# Nanobody substitutions at the interface with a RelE/ParE family toxin

Target, a type II toxin-antitoxin system RelE/ParE family toxin: MTYELEFSKNALKKFDKLNPQIAEQFIRKLEAILENPKIPKNKLSGSIDLYKIKLRSAGYRLVYKVKDDVVVVLVLDVDRRDSIYKSL

Starting nanobody (VHH): EVQVVESGGGLVQPGGSLRLSCAASGFSFDLDGVNIGWYRQAPGNQHERVAIIKWYGIAKYPDSVKGRFTISRDNAKNTGYLQMNSLKSEDTAVYYCAARDVVDGSDTYWGQGTQVTVSS

The site spanned a target strand from Glu4 to Phe7, strand residues Lys67 and Leu74, and helical residues including Leu12, Ile27 and Glu31. The nanobody's CDR3 paired with the backbone of target Phe7, while CDR2 lay against target Ile27 and Glu31. Numbering is sequential along each chain, not by an antibody scheme. All structures and outcomes were computed rather than measured, so every effect on binding is a prediction.

## Asp101Gln

According to the model, Asp101Gln likely enhanced binding greatly. Neither side chain at this CDR3 position held a steady contact with the target, so the contacts did not explain the gain. Removing a negative charge near an acidic target strand may have helped. The variant became the parent, the best design so far and the basis for the next trial.

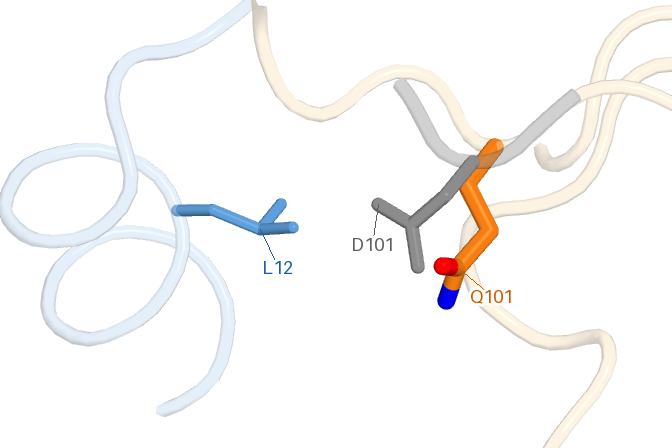
Asp101Gln near target Leu12, with the old side chain in gray, the new one in orange and the target in blue. These views use one predicted model apiece and draw its polar contacts as dashes; the text goes by what most predictions agree on, which may be fewer bonds.

## Ile58Phe

Ile58Phe was predicted to render the binder less potent. In CDR2, Ile58 had rested against target Glu31, whereas phenylalanine found no lasting contact. Binder Tyr56 also lost its packing against that glutamate, and framework Arg49 lost its salt bridge to target Glu4, suggesting that the bulky ring shifted the binder. Ile58 was retained.

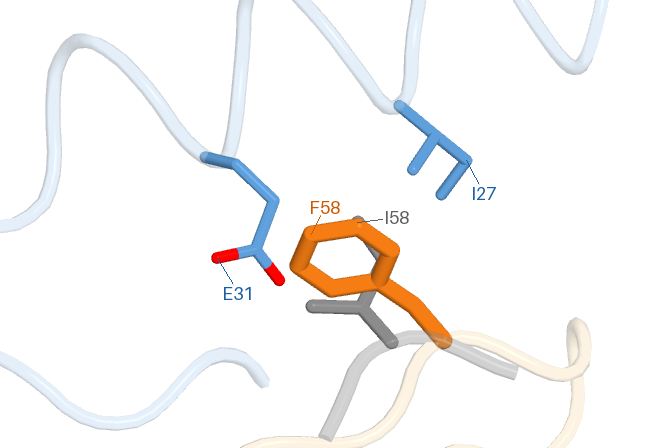
Ile58Phe with target Ile27 and Glu31.

## Lys60Phe

The Lys60Phe variant probably bound far less strongly, by the model's estimate. Lys60 in CDR2 had formed a salt bridge with target Glu31, which an uncharged ring cannot do, and the variant could not be placed reliably on the target. The charge pair appeared important, and Lys60 stayed.

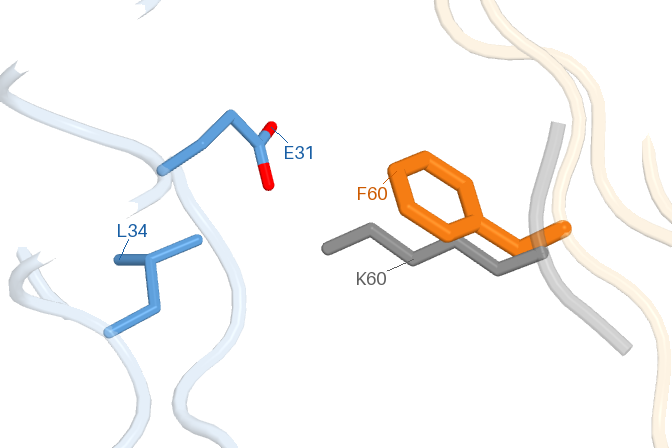
Lys60Phe with target Glu31 and Leu34.

## Tyr56Val

For the Tyr56Val variant, the modelled interface bound far worse. Tyr56 in CDR2 had packed against target Leu5, Ile27 and Glu31 and hydrogen-bonded to the glutamate. Valine gave no convincing bound arrangement, plausibly because it lacks both the reach and the hydroxyl of tyrosine. The parent was unchanged.

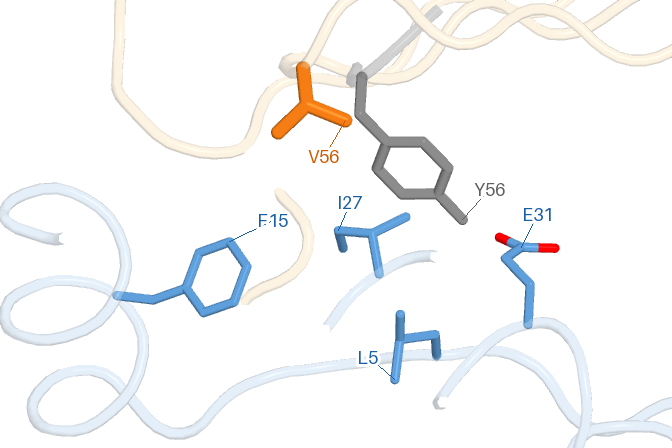
Tyr56Val with target Leu5, Phe15, Ile27 and Glu31.

## Val102Ile

The model indicated that Val102Ile likely diminished binding. Both residues made a backbone hydrogen bond from CDR3 to target Phe7 and lay against target Phe7 and Leu12, so the contacts offered no explanation. The extra carbon may have crowded a tight space beside the strand. The substitution was dropped.

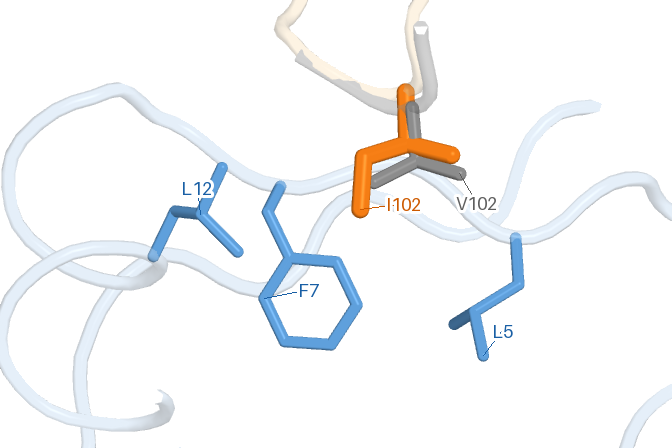
Val102Ile with target Leu5, Phe7 and Leu12.

## Tyr56Phe

Tyr56Phe rendered the binder far less potent in the prediction. Phenylalanine preserved the ring and removed only the hydroxyl, yet no dependable complex emerged. This pointed to the hydrogen bond with target Glu31 as a major part of tyrosine's contribution. Tyr56 was kept.

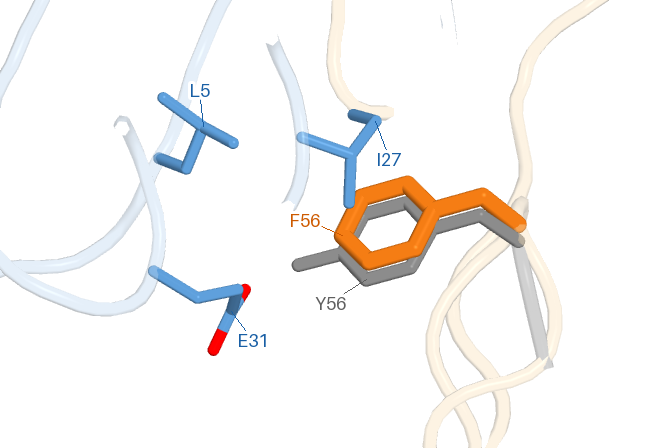
Tyr56Phe with target Leu5, Ile27 and Glu31.

## Val103Ile

The Val103Ile variant was expected to bind about as strongly as the parent. Val103 in CDR3 had touched target Lys9, and isoleucine also reached target Leu12. The added hydrophobic contact brought no evident benefit, and valine remained.

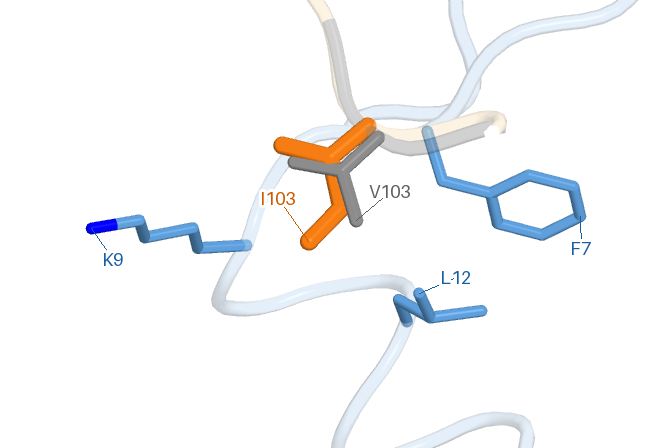
Val103Ile with target Phe7, Lys9 and Leu12.

## Tyr56Met

For the Tyr56Met variant, computed binding was far worse, and the binder's position on the target became uncertain. Methionine could in principle pack against target Leu5 and Ile27, but it cannot donate a hydrogen bond to target Glu31, which may account for the loss. The parent stood.

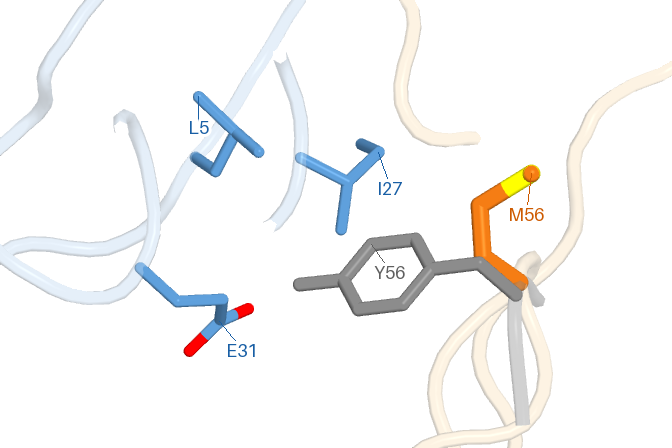
Tyr56Met with target Leu5, Ile27 and Glu31.

## Ile58Val

From what the model showed, Ile58Val likely diminished binding sharply. Shorter by one carbon, valine only grazed target Glu31, against which isoleucine had packed. Since the larger phenylalanine had also fared worse, this position seemed to need a closely matched size and shape. Ile58 was retained.

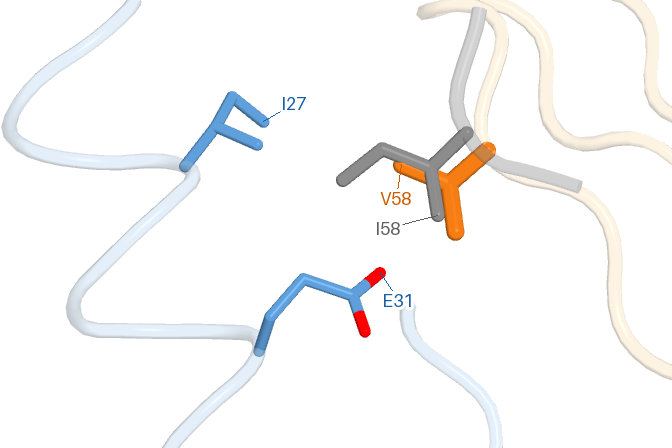
Ile58Val with target Ile27 and Glu31.

## Tyr56Asn

Tyr56Asn was predicted to leave the binder far less potent, and no trustworthy binding mode was found. Asparagine can donate a hydrogen bond, but it was probably too short to reach target Glu31 as tyrosine had, and too polar to replace the ring against target Leu5 and Ile27. It was not carried forward.

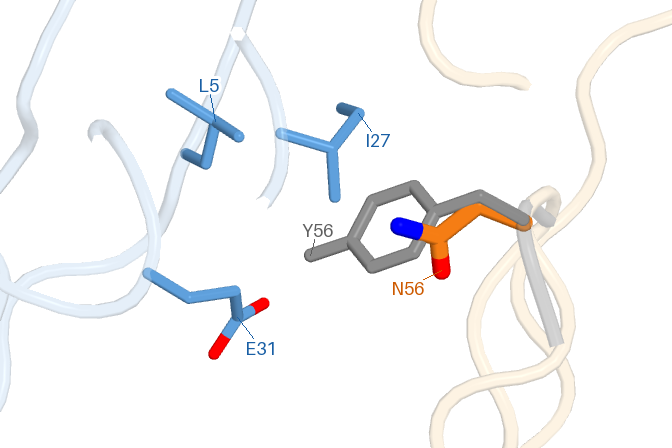
Tyr56Asn laid onto the parent's pose, with target Leu5, Ile27 and Glu31.

## Val102Thr

The Val102Thr variant probably bound more strongly, according to the model. Threonine kept the backbone hydrogen bond to target Phe7 and the packing against target Phe7 and Leu12, while binder Trp55 in CDR2 gained contact with that leucine. Threonine has nearly the shape of valine but carries a hydroxyl, which may have suited the polar edge of the target strand. This variant became the parent.

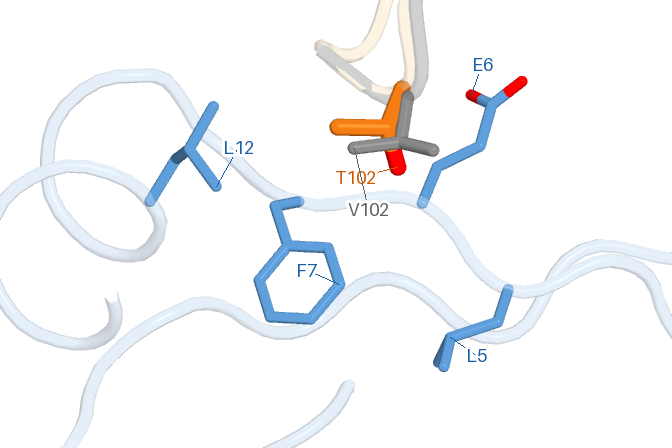
Val102Thr with target Leu5, Glu6, Phe7 and Leu12.

## Thr102Lys

For the Thr102Lys variant, the interface was predicted to bind far worse. Threonine had fitted against target Phe7 and Leu12, whereas lysine yielded no well-defined complex. A long, charged side chain probably could not be accommodated against these hydrophobic residues. Thr102 stayed.

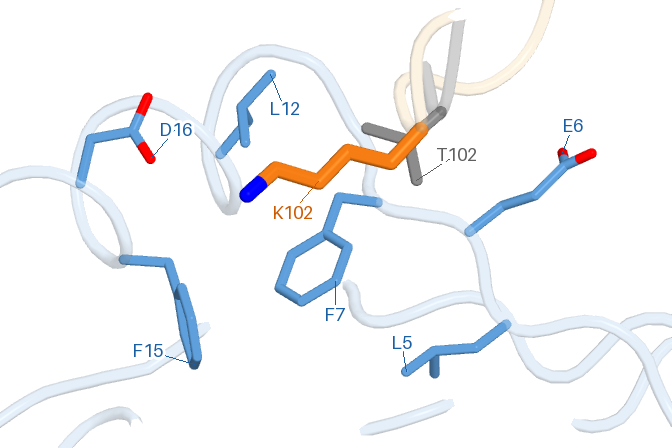
Thr102Lys with target Leu5, Glu6, Phe7, Leu12, Phe15 and Asp16.

## Asp104Met

By the model's account, Asp104Met likely had little effect on binding. Asp104 in CDR3 had formed a salt bridge with target Lys67 but sat near the like charge of target Glu6. Methionine packed against both and against target Val72, while preserving contact with target Leu74 and the backbone hydrogen bond to target Phe7. Added packing and relief of repulsion may have offset the lost salt bridge. The parent was unchanged.

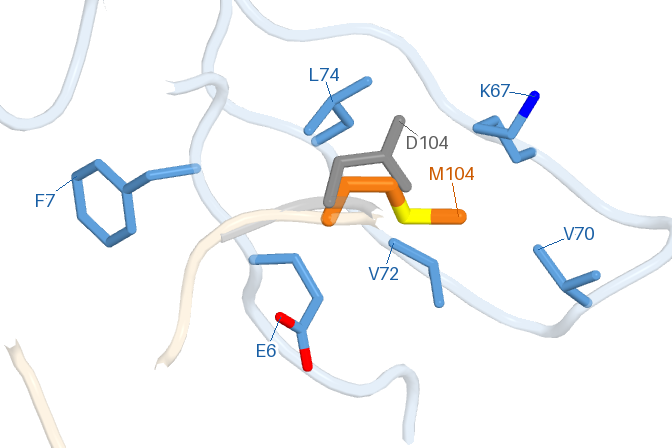
Asp104Met with target Glu6, Phe7, Lys67, Val70, Val72 and Leu74.

## Asp104Glu

Asp104Glu rendered the binder more potent in the model. Glutamate retained the salt bridge to target Lys67, the backbone bond to target Phe7 and the packing against target Leu74, but its charge no longer lay close to target Glu6. The longer side chain apparently preserved the attraction while easing the repulsion. This variant became the parent.

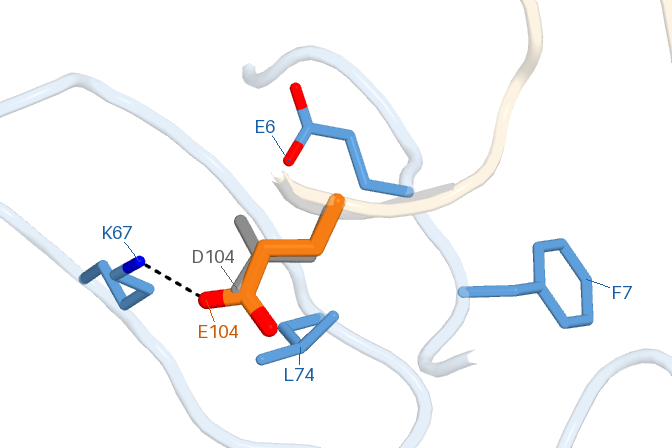
Asp104Glu with target Glu6, Phe7, Lys67 and Leu74.

## Thr102Val

The Thr102Val variant was expected to bind less strongly. In this parent, Thr102 also hydrogen-bonded to the backbone of target Leu5, and returning to valine removed that bond. Binder Trp55 lost contact with target Leu12 and Phe15, as did binder Tyr56 with target Leu5. A new salt bridge from binder Lys54 to target Glu31 evidently did not compensate. The result supported a role for the hydroxyl, and Thr102 was kept.

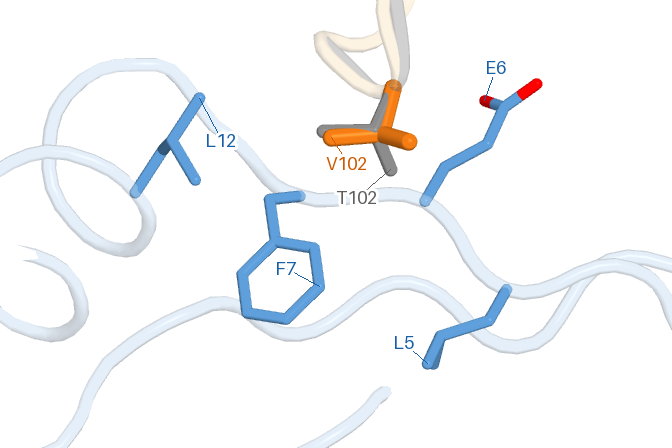
Thr102Val with target Leu5, Glu6, Phe7 and Leu12.

## Asp32Pro

For the Asp32Pro variant, the modelled interface bound much as before. Asp32 in CDR1 had made no persistent contact, whereas proline lay against target Leu12 and Asp16. Binder Lys54 gained a salt bridge to target Glu31, binder Gln101 reached target Leu12, and binder Trp55 exchanged target Leu12 for Ile27. However, binder Thr102 lost its packing against target Phe7 and Leu12. Gains and losses seemingly cancelled, and Asp32 remained.

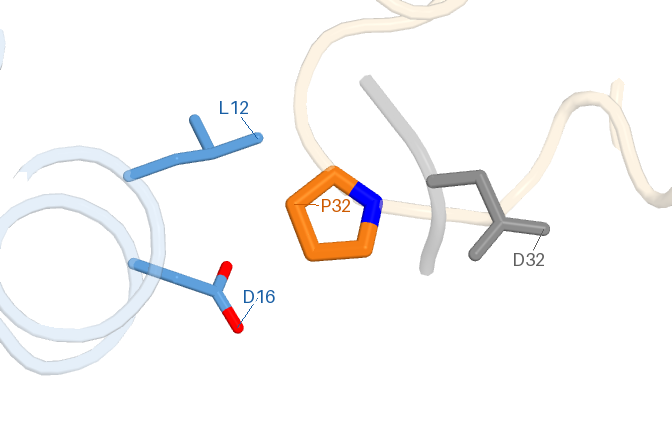
Asp32Pro with target Leu12 and Asp16.

## Asp101Gln, Val102Thr and Asp104Glu combined

The best design carried these three CDR3 substitutions. It was predicted to bind far better than the starting nanobody, and its interface was modelled with confidence.

Final sequence: EVQVVESGGGLVQPGGSLRLSCAASGFSFDLDGVNIGWYRQAPGNQHERVAIIKWYGIAKYPDSVKGRFTISRDNAKNTGYLQMNSLKSEDTAVYYCAARQTVEGSDTYWGQGTQVTVSS

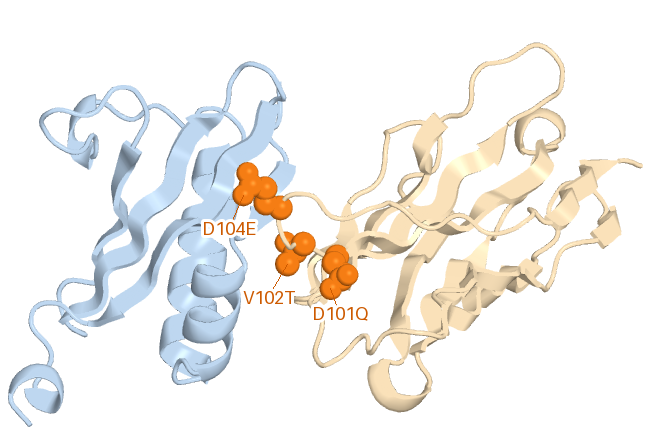
The final complex, with the target in pale blue, the binder in pale orange and the side chains from Asp101Gln, Val102Thr and Asp104Glu as orange spheres.

Around target Glu31, the predictions favored a CDR2 with Tyr56 for its ring and hydroxyl, Ile58 for close packing and Lys60 for a complementary charge. Binder Trp55 covered target Phe7, Leu12 and Phe15, binder Arg49 and Lys54 paired with target Glu4, and binder Arg100 paired with target Glu6, although these binder positions were never varied.

Along the target strand, the predictions favored a CDR3 that bonded to the backbone of target Phe7 through positions 102 and 104. They preferred neutral glutamine to aspartate at 101, a small, hydroxyl-bearing threonine at 102, and a glutamate at 104 that reached target Lys67 while staying clear of target Glu6. Extra hydrophobic contact at binder positions 32, 103 and 104 was tolerated without predicted gain. The changes to avoid, on these predictions, were replacing Tyr56, resizing Ile58, trading the charge of Lys60 for a ring, and enlarging the side chain at 102.